Q: The target is a MarR family transcriptional regulator from Atopobiaceae: MRQRDSPFVSSEVTTMEQEGRSLEDMHMLLYRAYHAQTNYLRPRMAQLGLGPGQPKLLAYLAVHGISTQHEMAAFFEVDDAAISRMLDLLRQAGLVRTTRGQDRRTKTVELTATGHGALAAWDSVCDNVQDVMLAGLSAEERATLAALLERVHENLATASAPAAPSHPAAPSHLATAPHGNPQGGAR

The starting minibinder is: PSKKEQIVSMFEEFSESNFRRGRLTEKVLESLFELFLNSGKDLENYDELKKELEKIRKKFFEKIKAQ

Predicted structure:
Amino acid sequence: MRQRDSPFVSSEVTTMEQEGRSLEDMHMLLYRAYHAQTNYLRPRMAQLGLGPGQPKLLAYLAVHGISTQHEMAAFFEVDDAAISRMLDLLRQAGLVRTTRGQDRRTKTVELTATGHGALAAWDSVCDNVQDVMLAGLSAEERATLAALLERVHENLATASAPAAPSHPAAPSHLATAPHGNPQGGAR
Amino acid sequence: PSKKEQIVSMFEEFSESNFRRGRLTEKVLESLFELFLNSGKDLENYDELKKELEKIRKKFFEKIKAQ
Repeated sequence: MRQRDSPFVSSEVTTMEQEGRSLEDMHMLLYRAYHAQTNYLRPRMAQLGLGPGQPKLLAYLAVHGISTQHEMAAFFEVDDAAISRMLDLLRQAGLVRTTRGQDRRTKTVELTATGHGALAAWDSVCDNVQDVMLAGLSAEERATLAALLERVHENLATASAPAAPSHPAAPSHLATAPHGNPQGGAR
Repeated sequence: PSKKEQIVSMFEEFSESNFRRGRLTEKVLESLFELFLNSGKDLENYDELKKELEKIRKKFFEKIKAQ
């Protein structure tokens, strides 16, 4: 029953002005910059045999070593079928190999030599896009830009976070099945 | 630039980039070598490609040792 006194009317006026006014609004600047980066990266990613989202899988395996598909699904918060399809594409490209474990239910995954190479090449592509998009910016400007982007991300993430439960919740342990990190608070 | 020249250029550029960032170990260099060698495996001039990649690999092995 939450009567919106005047925000809706103000919102309609603001919408009319934005519709007729500017592609220089901050949300449009961010959108355009993101898409320019994406367009720059896409052909370079394809040259490495990588599709969207695949570099993060290679990075995971480089850090954690031989892993199960289930461990990766849990880490990336996707179901086992989704991770299996993504890993199958990487296997077809020769970037990972999969092996069934002794119990036949467990599939393990590791990077091939080519997969390690693709990750190292991807790191260089990422360095290059940063050099290109930040060209002409001073070290101070780069540091400021990074801090401002981080703040923008935090504001949006906070605004999108689920509200705390208004009722006593059932035990909410399921998402944190791993033992808590007792040292996280002392820090 | 030809396909061979593109592969050679990319291998050298990515090796140099990782070297300057302190990420180029011998293992990383070998992994990059394998990636780019494999990317040219069907070229008619594969033998030339391999020789050029081997020269660059040797160059960066020496740079790593000189640290």

A: Every structure here, and every gain, loss or tie, is computed rather than measured.

Q: What does R21I do in the binder's first helix?

A: R21 rests against target D127 and forms salt bridges with D127 and D131. The swap comes out far behind in the prediction, so the starting design remains the template. No reliable binding arrangement emerges, probably because isoleucine cannot pair with these acidic residues.

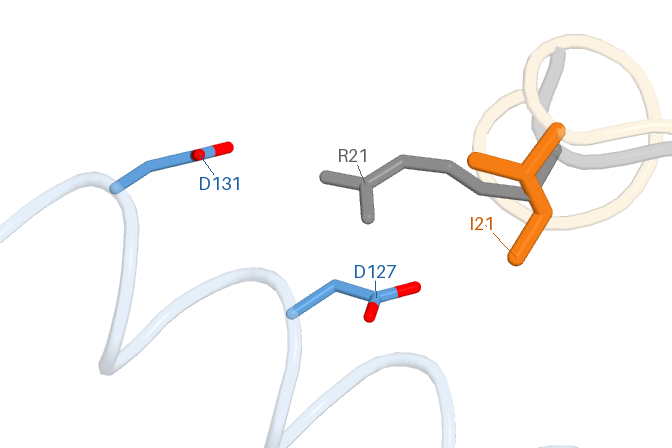
R21I is overlaid on the earlier pose, with the old side chain gray, the new one orange, and target D127 and D131 blue. In every panel, a dashed line is a polar contact in that particular model; some don't hold up in repeat predictions, and the text doesn't count them.

Q: And E34W, in the second helix?

A: E34 only grazes target A113 and T114. The modelled interaction gets weaker, and the binder's placement becomes uncertain. A bulky ring may be a poor fit at this edge.

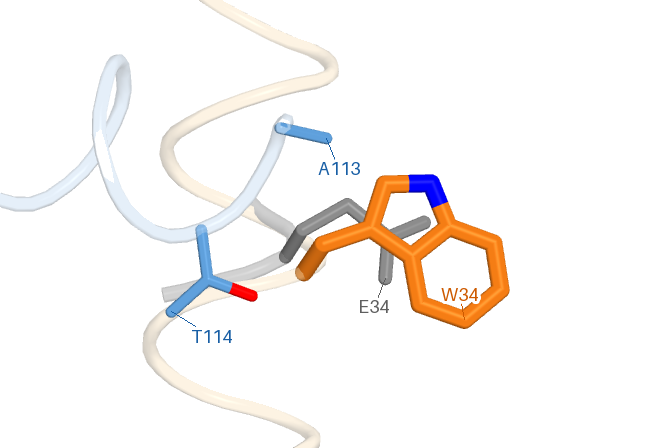
E34W is shown beside target A113 and T114.

Q: What about N18L, in the first helix?

A: N18 hydrogen-bonds to target S124 and the backbone of A120. Leucine falls behind in the prediction, with no dependable pose. It can make neither side-chain bond, which may matter in this template.

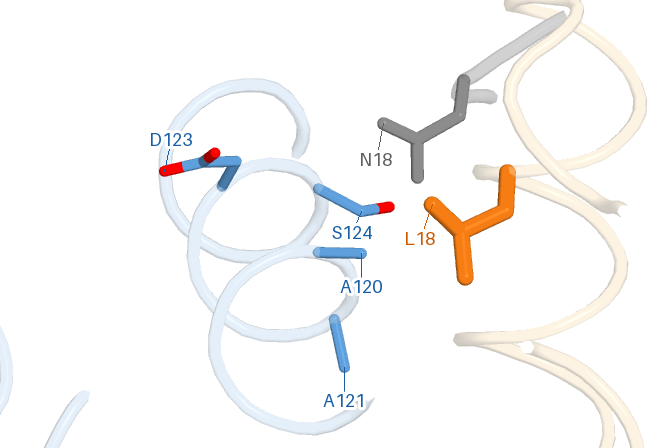
N18L appears with target A120, A121, D123 and S124.

Q: How does F36Y fare?

A: F36, in the second helix, has no consistent target contact. The swap weakens the modelled interaction and leaves the pose unresolved. The contacts don't explain why.

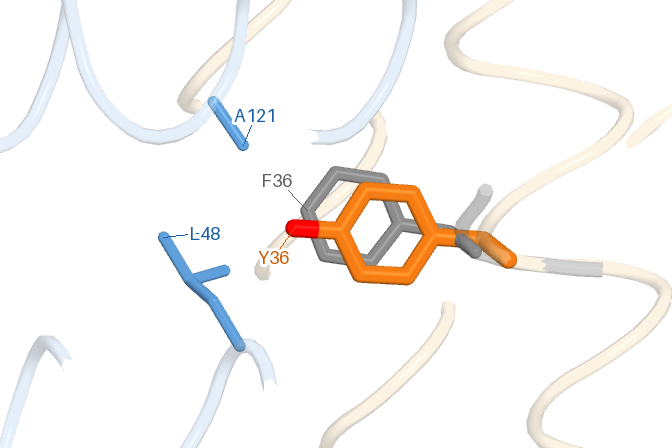
F36Y is drawn near target L48 and A121.

Q: What happens next door with L35F?

A: L35 lies against target G117 and A118. The modelled interaction gets much stronger, making this the template. F35 keeps those contacts and adds target L48, T114 and A121, while binder F36 now meets A121. Glycine and alanine probably leave a shallow hollow that the broad ring fills better.

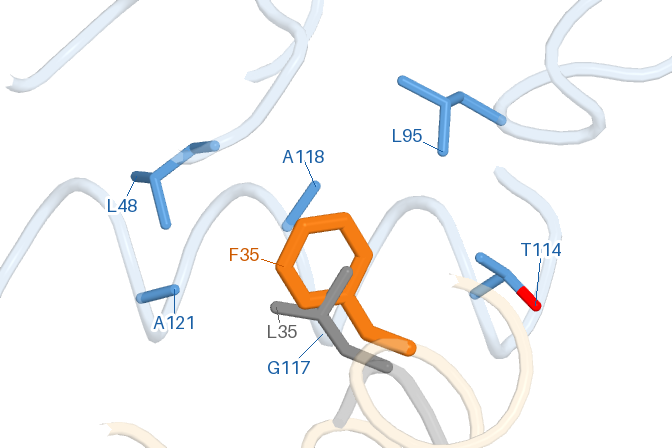
L35F is shown among target L48, L95, T114, G117, A118 and A121.

Q: And S39L, a helical turn further along?

A: S39 makes no lasting contact with the target. Leucine comes out ahead in the prediction and is carried forward. It meets target L48, likely extending the hydrophobic patch. Binder M10 also gains target L48, F35 reaches target L95, and N38 hydrogen-bonds to the target's A93 backbone. Meanwhile, binder N18 loses its bond to A120, and L32 its contact with G117.

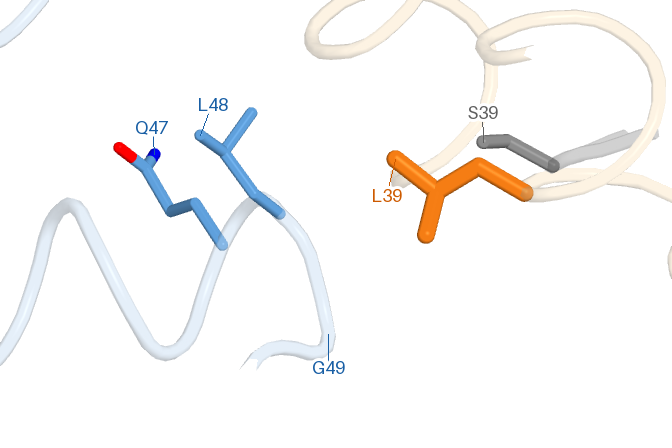
S39L appears beside target Q47, L48 and G49.

Q: What does R21K change?

A: R21 pairs with target D127 and D131. The prediction is about level, so the template keeps arginine. Lysine bridges only to D127, suggesting that positive charge matters more here than arginine's particular shape.

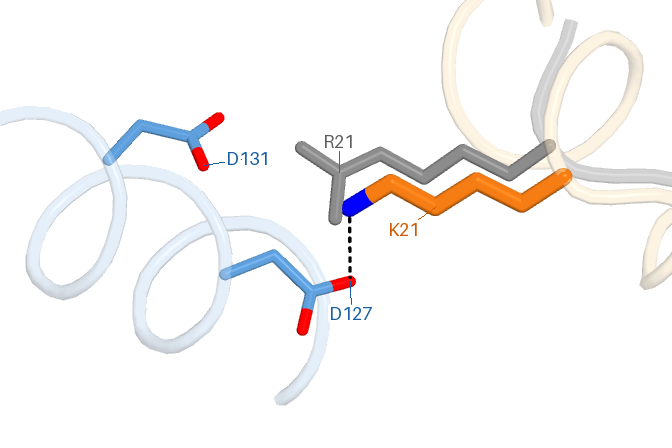
R21K is drawn with target D127 and D131.

Q: What about L32Y and F36M together?

A: In the second helix, L32 touches target A120 and A121, while F36 touches target L48 and A121. The pair lands far behind in the prediction. Y32 retains both alanine contacts and hydrogen-bonds to target S124 and the A120 backbone, but M36 has no stable contact. Crowding by tyrosine or lost packing could outweigh the new bonds; this round cannot separate the swaps.

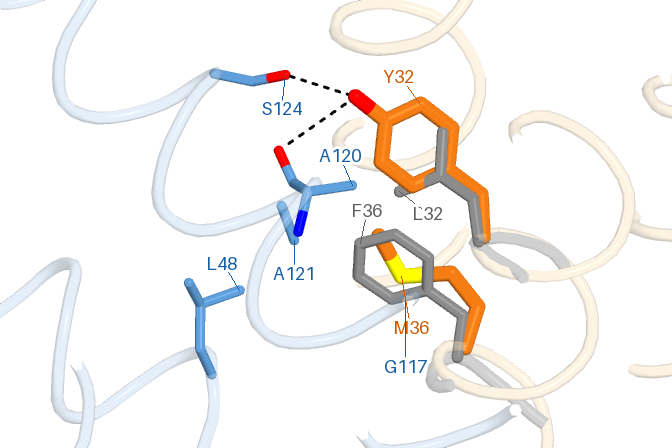
L32Y and F36M appear with target L48, G117, A120, A121 and S124.

Q: How does F35Y do?

A: F35 nestles among target L48, L95, T114, G117, A118 and A121. With tyrosine, the modelled interaction gets much weaker. Those contacts persist and a hydrogen bond to the L48 backbone appears, though binder M10 loses L48. That bond may not repay the cost of burying a hydroxyl in a largely nonpolar site.

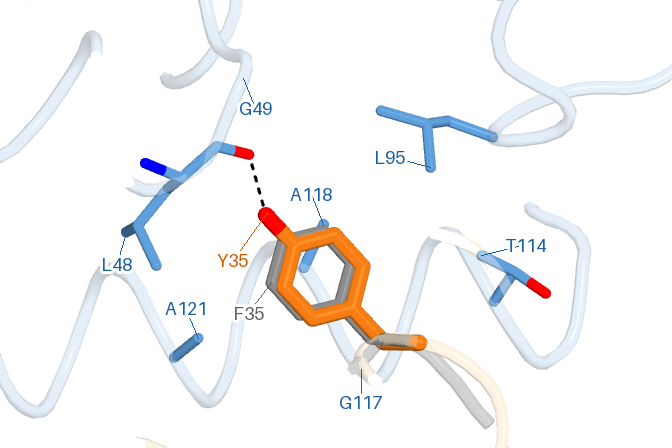
F35Y is shown among target L48, G49, L95, T114, G117, A118 and A121.

Q: And S31T, in the same helix?

A: S31 sits against target H116. The prediction puts threonine behind. It still touches H116, but binder F35 loses target L95, and binder N38 loses target T114 and its bond to A93. The extra methyl group may nudge the helix out of position.

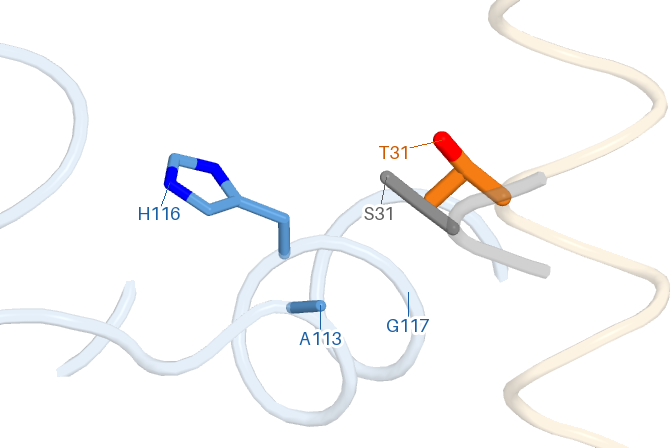
S31T is drawn beside target A113, H116 and G117.

Q: What comes of combining N18R with F36M?

A: N18 hydrogen-bonds to target S124, and F36 contacts target L48 and A121. This pair comes out ahead in the prediction, and both swaps enter the template. R18 lies along target A120 and hydrogen-bonds to its backbone, M36 only brushes A121, and binder F14 gains target L48. Arginine's reach or repacking around methionine could help, but neither swap can take sole credit.

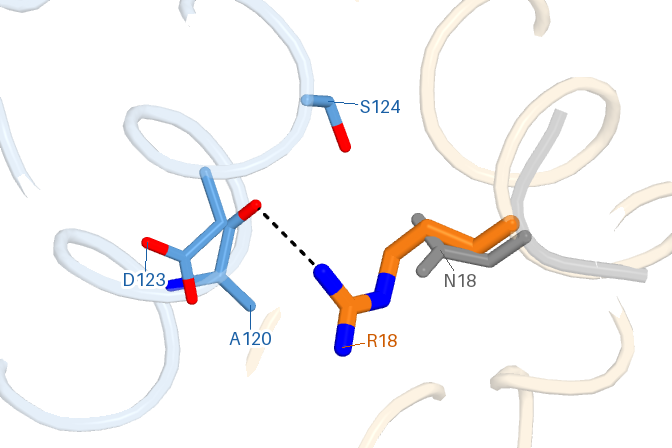
N18R appears with target A120, D123 and S124.

Q: What about F35W?

A: F35 still contacts target L48, L95, T114, G117, A118 and A121. Tryptophan makes the modelled interaction far weaker. It loses L48 and A121, although binder Q6 gains a hydrogen bond to target Q47. The double ring is probably too large to settle as phenylalanine does.

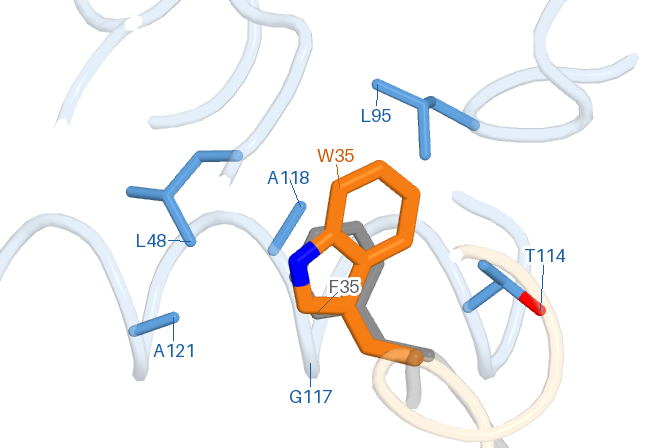
F35W is shown among target L48, L95, T114, G117, A118 and A121.

Q: How does M10V fare in the first helix?

A: M10 leans on target Q47 and L48. Valine comes out behind in the prediction. It scarcely reaches either residue, presumably because its branched side chain is too short.

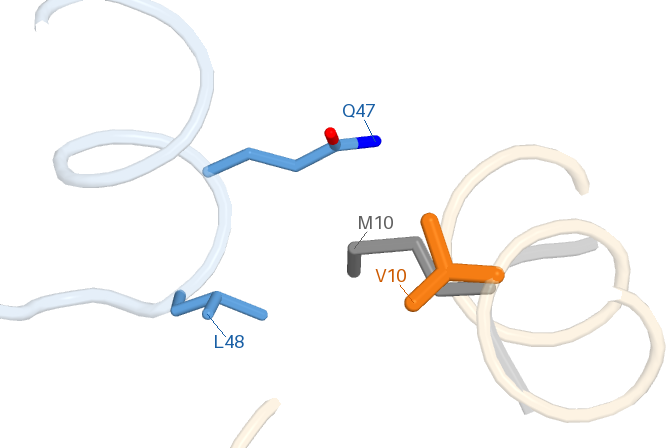
M10V is drawn near target Q47 and L48.

Q: And R18L together with L32A?

A: R18 touches target A120 and bonds to its backbone, while L32 covers target A120 and A121. The modelled interaction weakens sharply. L18 contacts target A120 and S124, but A32 merely skims target G117. Shrinking binder position 32 may leave a gap, though this round alone cannot assign the blame.

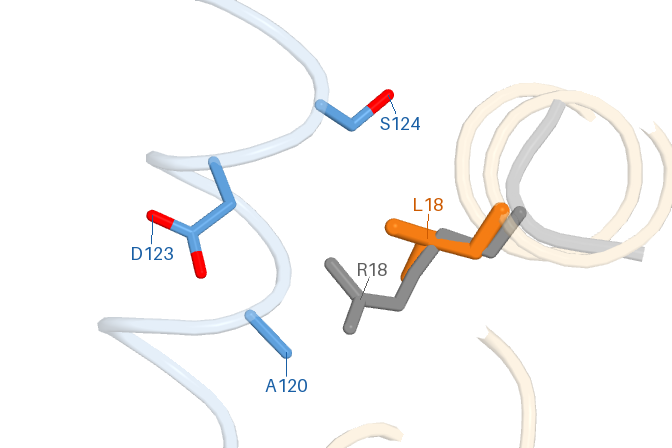
R18L, one swap of the pair, appears with target A120, D123 and S124.

Q: What does E34Q do?

A: E34 has only a glancing contact with target T114. The prediction hardly moves, and the template stays. Q34 touches T114 just as lightly, while binder M10 loses target Q47. The negative charge seems dispensable here.

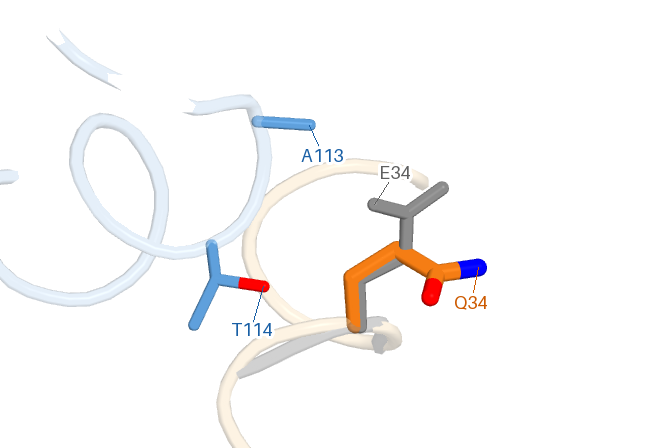
E34Q is shown beside target A113 and T114.

Q: What about R18L on its own?

A: R18 has its contact and backbone bond with target A120. The result is roughly a predicted tie, so arginine stays. L18 still touches A120, although binder L32 loses that contact. This points to L32A as the cause of the pair's large drop. It also suggests that this template, with its broader packing, can spare hydrogen bonding at position 18 more easily than the starting design can.

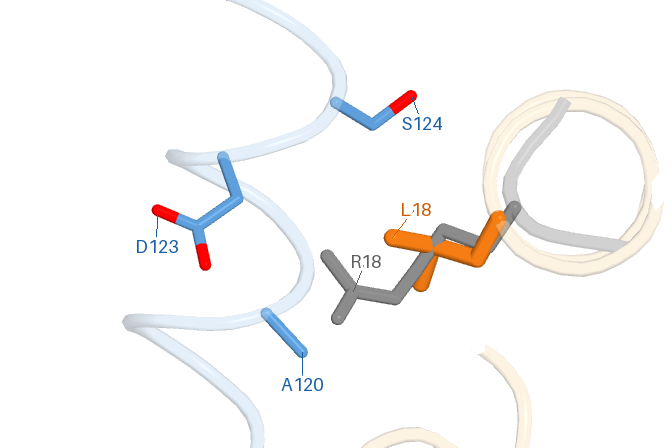
R18L is drawn with target A120, D123 and S124.

Q: And N38T, in the second helix?

A: N38 rests on target T114. The modelled interaction is essentially unchanged, and the template keeps asparagine. T38 makes only faint contact with T114, so close packing there probably contributes little.

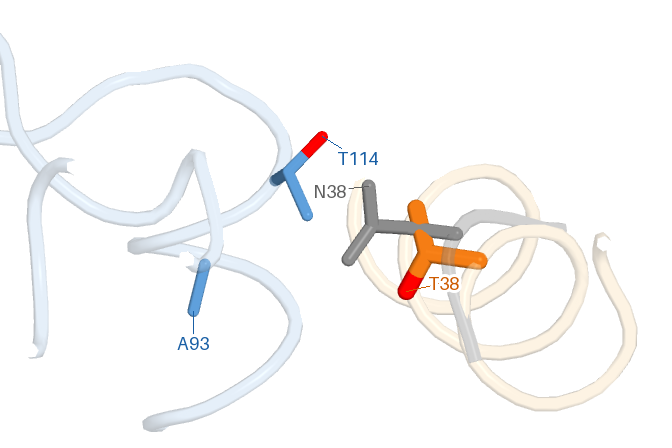
N38T appears near target A93 and T114.

Q: Which design is best overall?

A: The template carrying N18R, L35F, F36M and S39L comes out far ahead of the start in the prediction, with a confidently modelled interface. Its sequence is: PSKKEQIVSMFEEFSESRFRRGRLTEKVLESLFEFMLNLGKDLENYDELKKELEKIRKKFFEKIKAQ

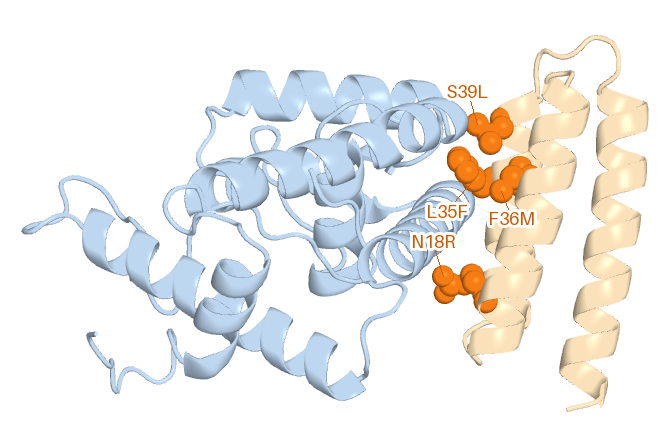
The whole complex shows the target in pale blue and the binder in pale orange, with side chains that differ from the start as orange spheres.

Q: What does this target want from a binder?

A: The predictions favor hydrophobic side chains fitted over target L48 and the small helical residues G117, A118, A120 and A121. Binder position 35 is central: phenylalanine does far better than leucine, tyrosine or tryptophan. Around it, the favored binder has leucines at 32 and 39 and the long M10. F14 also lies across this patch, though no swap tests it.

Beside the patch, the predictions favor arginine or lysine at binder position 21, facing target D127 and D131; the binder's loop residue R23 also pairs with D127. Serine is preferred to threonine at 31, against target H116. In the best template, position 18 accepts arginine or leucine, 34 accepts glutamine and 38 threonine, while the separate effect of M36 remains unknown.

The swaps to avoid, by these predictions, are those that remove the charge at 21, shorten 10 or 32, put tryptophan at 34 or 35, or add a ring hydroxyl at 35 or 36. Extra hydrogen bonds do not appear to compensate for a poorer hydrophobic fit.